# A nanobody against a deazaflavin-dependent oxidoreductase

The target is a bacterial deazaflavin-dependent oxidoreductase of the nitroreductase family.

Target sequence: MRMTNQTIHQHTGDDFCYLTTTGRVTGRPHEIEIWFALHENMLYMLSGGREKSDWVKNLQKNPQVRVRFGGETLQGHARIVTDEGEDALARRIVVAKYQPRGTDDLTEWGRTSLAVAVDMAG

Starting nanobody, numbered sequentially along the chain: QVQLQESGGGLVQPGGSLRLSCSASGSNFDALKMGWYRQALGKQRELVANIFSSGGTKYIDSVKGRFTISRDNAKNMVYLQMNSLKPEDTAVYFCNAVDLNRPGLNEDDGYWGQGTQVTVSS

Modelled complex:
Amino acid sequence: MRMTNQTIHQHTGDDFCYLTTTGRVTGRPHEIEIWFALHENMLYMLSGGREKSDWVKNLQKNPQVRVRFGGETLQGHARIVTDEGEDALARRIVVAKYQPRGTDDLTEWGRTSLAVAVDMAG
Amino acid sequence: QVQLQESGGGLVQPGGSLRLSCSASGSNFDALKMGWYRQALGKQRELVANIFSSGGTKYIDSVKGRFTISRDNAKNMVYLQMNSLKPEDTAVYFCNAVDLNRPGLNEDDGYWGQGTQVTVSS
């Protein structure tokens, strides 16, 4: 079922979404609280642990994920961003969203993290 | 939740060395940025060094060349090797962990240990 832009856009300003991946060993759902930015129907996240983070390892084995915004849970298809232009966009919009919300410098985190996209249009 | 436990503080002569250790539990260590902060009497807590799971490090200028932060991901440990200690290094040293899925907006964000006293005096 396709998700409406109206549902996603209501949450663009939220501090967190909750990403559920399927445990690669256990097969059980694993939910994390995570920063995100939305561009069209694509949800972008940065993994500071890169490919070593459990949620990244999980989505590499099973890219079907769930994303919860407030009380609403939506399906998505996750992938590591490999296109150079999309990679730059993901880093830019995530850092731009959170940098003005506090005093910490996010430059190094933005530069060194792994960009992950979740296609919410599916 | 992440739980942090520091050790290795103490009294040392100027020019001496100490090695601080911090154990972390309760979360995927590979998703954590680890760091050391210090707070001298009557001063604000300040960054000393941090280390990303990727191995990238950052130091304040006053400790560069004297202090080395390192991590052992297999043991969930972070270390601060402090050489050529000066009286100005006297402070309570705190271990800090930040979840790199949502690194936090302000200096007080993340998880903190209780601190270990380092005193450099003749």
């Amino acid at each position: 079922m396709r998700m409406t832009n109206q549902t996603i856009h209501q949450h663009t300003g939220d501090d967190f979404c909750y990403l559920t991946t399927t445990g690669r060993v256990t097969g059980r759902p694993h939910e994390i609280e995570i920063w995100f930015a939305l561009h069209e129907n694509m949800l972008y996240m940065l993994s500071g642990g890169r490919e070593k983070s459990d949620w990244v390892k999980n989505l590499q084995k099973n890219p079907q994920v769930r994303v919860r915004f407030g009380g609403e849970t939506l399906q998505g298809h996750a992938r590591i961003v490999t296109d150079e232009g999309e990679d730059a966009l993901a880093r830019r919009i995530v850092v731009a969203k959170y940098q003005p919300r506090g005093t910490d410098d996010l430059t190094e985190w933005g530069r060194t993290s792994l960009a992950v996209a979740v296609d919410m249009a599916g | 939740q992440v739980q942090l436990q520091e050790s290795g503080g103490g009294l040392v002569q100027p020019g001496g060395s100490l090695r601080l250790s911090c154990s972390a539990s309760g979360s995927n260590f590979d998703a954590l940025k680890m760091g050391w902060y210090r707070q001298a009497l009557g001063k604000q807590r300040e960054l000393v060094a941090n280390i990303f799971s990727s191995g990238g490090t950052k130091y304040i200028d006053s400790v560069k060349g004297r202090f080395t932060i390192s991590r052992d991901n297999a043991k969930n440990m972070v270390y601060l090797q402090m050489n050529s200690l000066k009286p100005e290094d006297t402070a309570v040293y705190f271990c800090n962990a930040v979840d790199l899925n949502r690194p936090g907006l302000n200096e007080d964000d993340g998880y903190w240990g209780q601190g270990t006293q380092v005193t450099v005096s003749s």

Every structure and binding outcome described here comes from computational prediction rather than measurement.

## The CDR3 loop and its CDR2 neighbor

The first round changes the nanobody's proline 103 to leucine, and predicted binding is greatly reduced. In the template, the best design so far, Pro103 rests against the target's Trp35 and Trp109. The variant cannot be placed reliably on the target. Proline's compact ring probably both suits these tryptophans and holds CDR3 in shape.

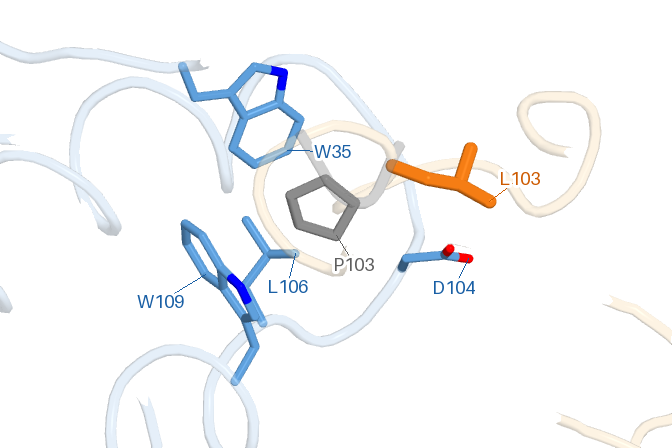
Proline 103 to leucine, overlaid on the template's pose near target Trp35 and Trp109, with the old side chain gray, the new one orange and target residues blue. In every panel, a dashed line is a polar contact in that particular model; a bond that most other predictions lack is treated as absent in the text.

With serine 53 to arginine in CDR2, the nanobody is predicted to bind far more weakly. The serine only grazes the target's Gly48 and Gly49, and the variant finds no dependable binding position. A long, charged side chain may lack room beside this loop.

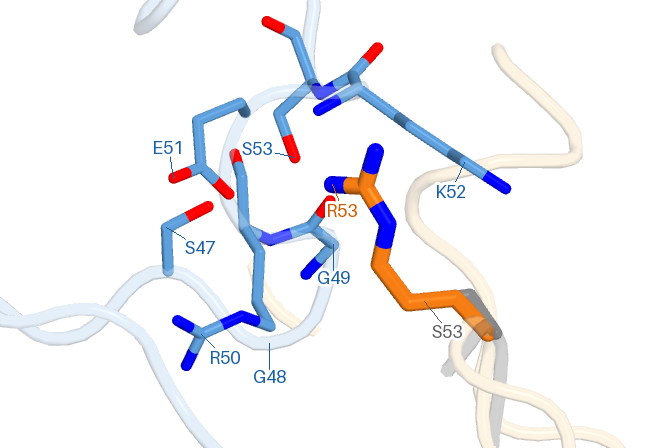
Serine 53 to arginine, overlaid on the template's pose near target Gly48 and Gly49.

Next comes asparagine 101 to serine, which sharply reduces predicted binding. The asparagine lies against the target's Ile34 and Trp55, hydrogen-bonds to Trp55, and pairs its backbone with that of Trp35. No convincing complex is modelled with serine, which is plausibly too short to replace the amide.

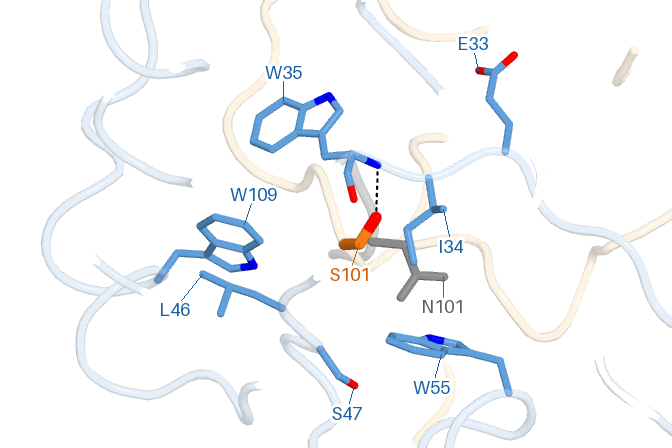
Asparagine 101 to serine, with target Ile34, Trp35 and Trp55.

Changing arginine 102 to serine leaves predicted binding essentially unchanged. Arginine contacts the target's Phe16, Glu33 and Trp35, forming a salt bridge with Glu33. Serine keeps only the two aromatic contacts, so the bridge appears to contribute little. The template retains arginine.

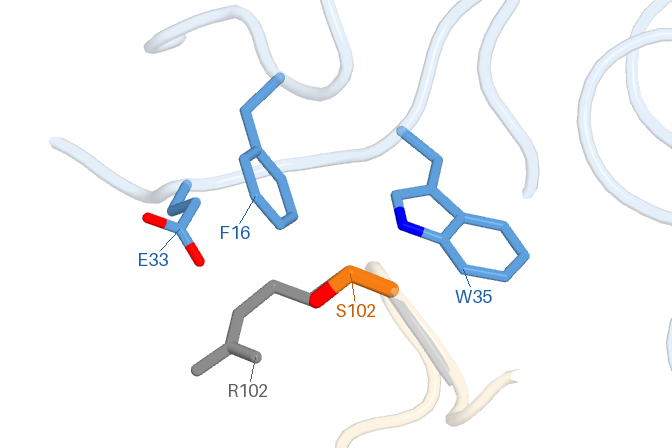
Arginine 102 to serine, with target Phe16, Glu33 and Trp35.

The leucine 100 to isoleucine variant is predicted to bind much worse. Leucine sits against the target's Gly48, while its backbone hydrogen-bonds to Gly48 and Trp109. The variant's placement is uncertain. Isoleucine branches closer to the main chain, which may disturb those bonds.

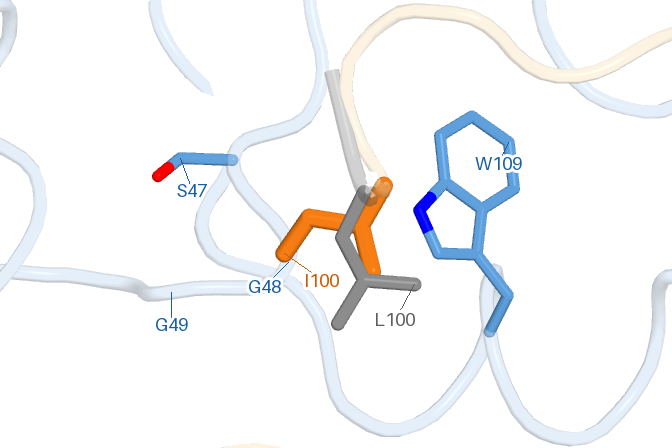
Leucine 100 to isoleucine, overlaid on the template's pose near target Gly48 and Trp109.

## The rim of the interface

One round combines phenylalanine 52 to histidine with asparagine 106 to threonine, and predicted binding is improved. Phe52 has no consistent target contact, whereas histidine brushes the target's Gly48. Threonine gives up the asparagine's hydrogen bond to target Thr103 and forms no lasting replacement. Elsewhere, the nanobody's Asn28 now meets target Ser53, and its Leu105 meets target Gly102. Neither substitution can be credited separately, and both enter the template.

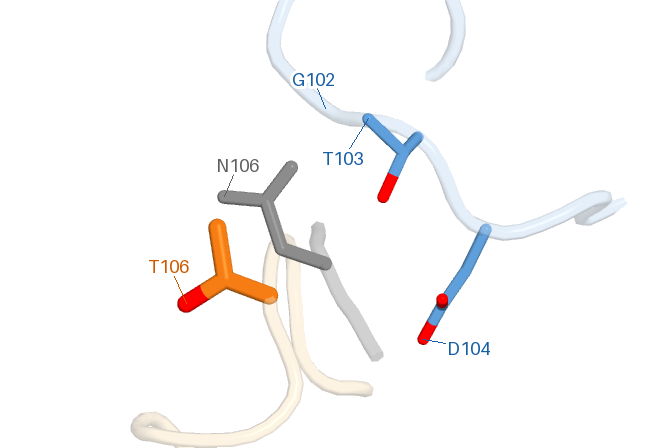
Asparagine 106 to threonine, with target Gly102, Thr103 and Asp104.

In CDR1, aspartate 30 to glutamate makes no appreciable difference to predicted binding. Both acids lie against the target's Lys52, so the extra length seems to offer nothing. Aspartate stays.

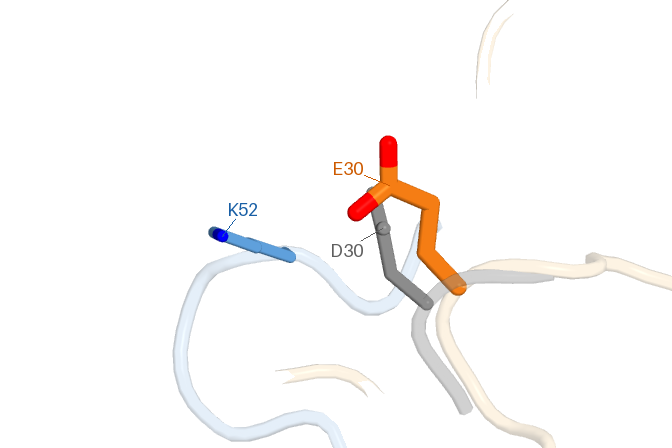
Aspartate 30 to glutamate, with target Lys52.

After alanine 31 to aspartate, the nanobody is predicted to bind more tightly. Alanine only skims the target's Gly49 and Ser53, but aspartate hydrogen-bonds to Ser53. The nanobody's Asn28 also leaves that serine and shifts its hydrogen bond from the backbone of target Asp54 to the side chain. A better-matched polar network is a likely explanation, and Asp31 is carried forward.

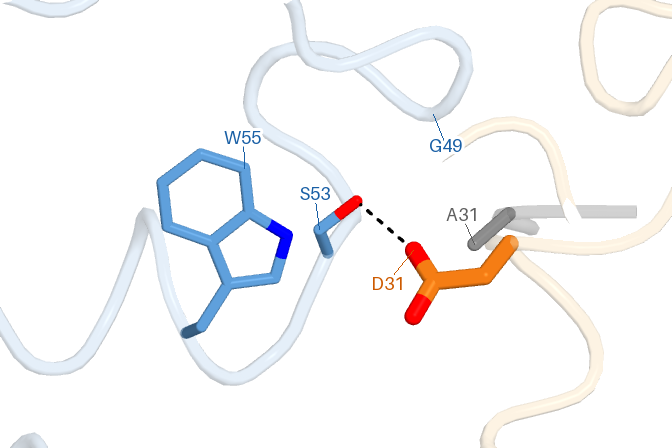
Alanine 31 to aspartate, with target Gly49, Ser53 and Trp55.

## The center of CDR3 and the CDR1 edge

Leucine 100 to isoleucine is tried on the updated template, and predicted binding again falls steeply. Leucine's contacts with the target's Gly48 and Trp109 give way to an ill-defined complex. The changes at the rim evidently do not make isoleucine acceptable.

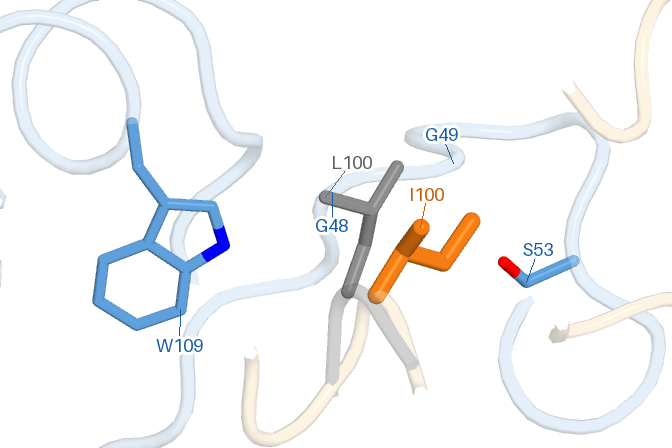
Leucine 100 to isoleucine, with target Gly48, Gly49, Ser53 and Trp109.

Replacing leucine 100 with tyrosine also gives far weaker predicted binding. No trustworthy arrangement emerges to compare with leucine's. The aromatic ring may be too bulky where the nanobody's backbone must approach the target's Gly48.

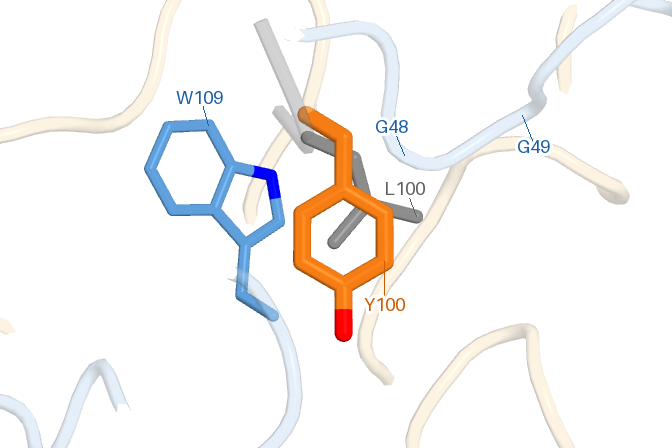
Leucine 100 to tyrosine, with target Gly48, Gly49 and Trp109.

With asparagine 101 to tryptophan, the design is predicted to bind much worse. Asparagine's fit against the target's Ile34 and Trp55 has no clear counterpart, since the variant cannot be positioned with confidence. Taken with the serine result, this suggests a site selective for both size and hydrogen-bond geometry.

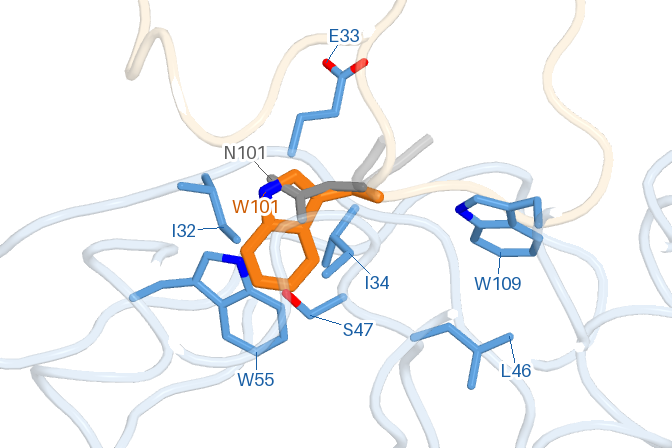
Asparagine 101 to tryptophan, overlaid on the template's pose near target Ile34 and Trp55.

Aspartate 31 to serine reduces predicted binding, although serine still hydrogen-bonds to the target's Ser53. The nanobody's Asn28 loses its bond to target Asp54. Its Asp30 leaves target Lys52, settles against Ser53 and bonds to the backbone of Asp54, bringing two negative charges close together. Asp31 may therefore help by organizing its neighbors, and it is retained.

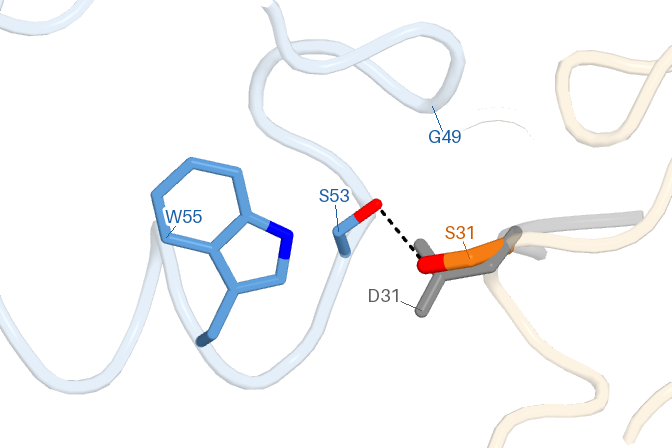
Aspartate 31 to serine, with target Gly49, Ser53 and Trp55.

Asparagine 101 to glutamine is then paired with leucine 105 to glutamate, and predicted binding is severely reduced. In the template, Asn101 bonds to the target's Trp35 and Trp55, while Leu105 lies against target Trp35, Tyr98, Arg101 and Gly102. The variant has no well-defined binding mode. The longer amide could be misaligned, or the charge could be unwelcome beside aromatic rings, but this round cannot separate the two.

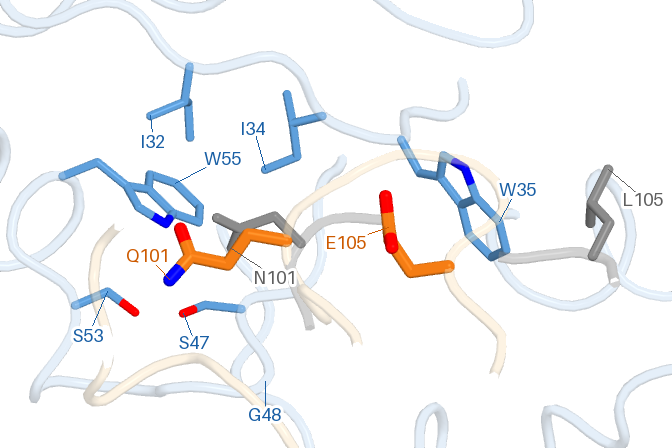
Asparagine 101 to glutamine and leucine 105 to glutamate, overlaid on the template's pose near target Ile34, Trp35 and Trp55.

## CDR3 and the target loops on either side

Valine 98 to arginine yields a design predicted to bind better. Valine makes no persistent target contact, whereas arginine reaches the target's Asp104 and forms a salt bridge. The backbone of the nanobody's Glu107 gains a hydrogen bond to the same aspartate. Length and positive charge together probably secure this loop, and Arg98 joins the template.

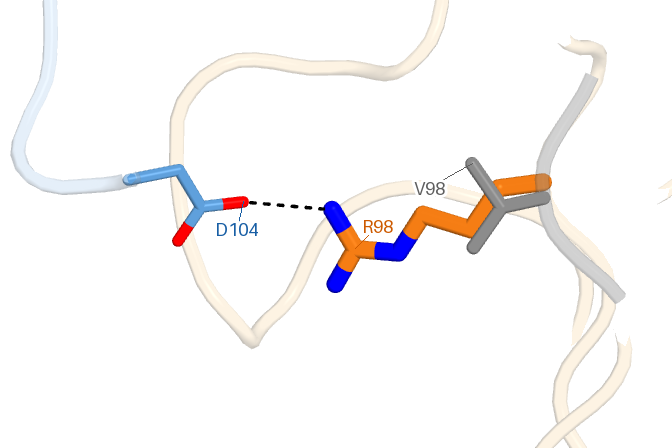
Valine 98 to arginine, with target Asp104.

Predicted binding is reduced by leucine 100 to glutamate, though less drastically than by isoleucine or tyrosine. Glutamate preserves the contact with the target's Gly48 and the backbone bonds to Gly48 and Trp109, so the contacts do not explain the loss. Partly burying a charge may be the cost. Leucine remains.

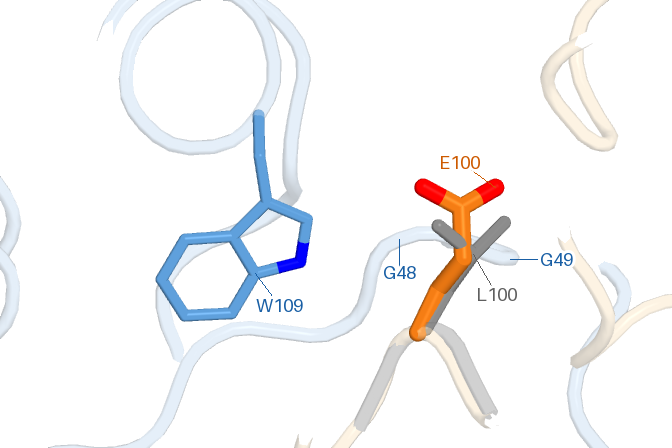
Leucine 100 to glutamate, with target Gly48, Gly49 and Trp109.

For leucine 105 to tyrosine, predicted binding is about the same. Tyrosine keeps the contacts with the target's Trp35, Tyr98 and Arg101 and the backbone bonds to Thr103 and Asp104. It also touches target Gly102 and hydrogen-bonds to Asp15, while the nanobody's Asn28 settles against target Asp54. These additions bring no evident gain, and the template keeps leucine.

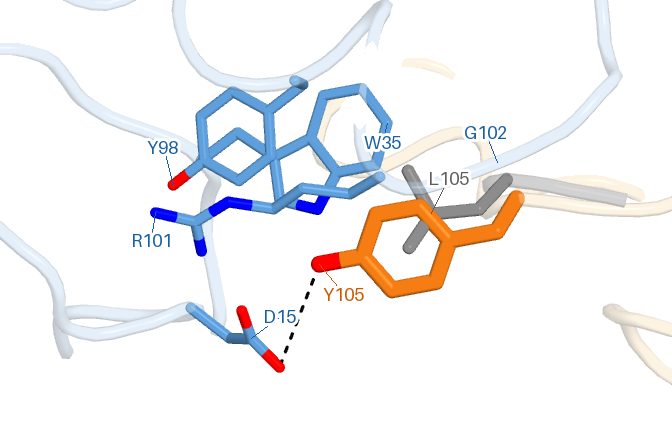
Leucine 105 to tyrosine, with target Asp15, Trp35, Tyr98, Arg101 and Gly102.

## The interface as a whole

The best design carries alanine 31 to aspartate, phenylalanine 52 to histidine, valine 98 to arginine and asparagine 106 to threonine. Its interface is modelled with confidence, and it is predicted to bind far better than the starting nanobody.

Its sequence: QVQLQESGGGLVQPGGSLRLSCSASGSNFDDLKMGWYRQALGKQRELVANIHSSGGTKYIDSVKGRFTISRDNAKNMVYLQMNSLKPEDTAVYFCNARDLNRPGLTEDDGYWGQGTQVTVSS

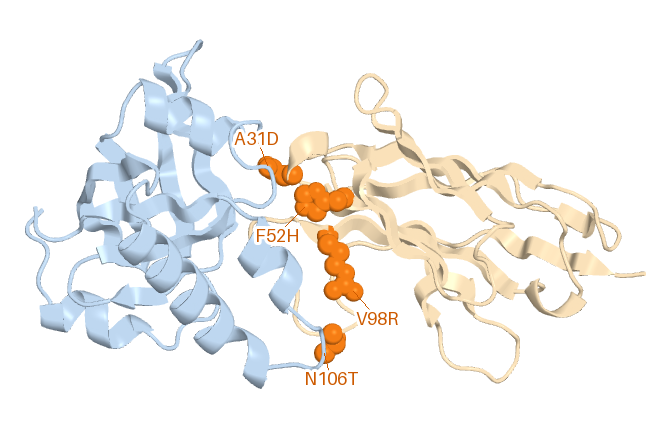
The final complex, with the target pale blue, the nanobody pale orange and the side chains that differ from the start as orange spheres.

The predictions favor preserving the center of CDR3: Leu100 against target Gly48, Asn101 against target Ile34 and Trp55, and Pro103 against target Trp35 and Trp109. Nanobody position 105 accepts leucine or tyrosine, consistent with a need for hydrophobic bulk, while position 102 can do without its salt bridge.

Around this core, they favor Arg98 facing target Asp104, Asp31 facing target Ser53, and His52 and Thr106 as a pair. Either acid serves at position 30, beside target Lys52. The predictions argue against early branching, an aromatic ring or negative charge at nanobody position 100, resizing Asn101, leucine in place of Pro103, and arginine at position 53.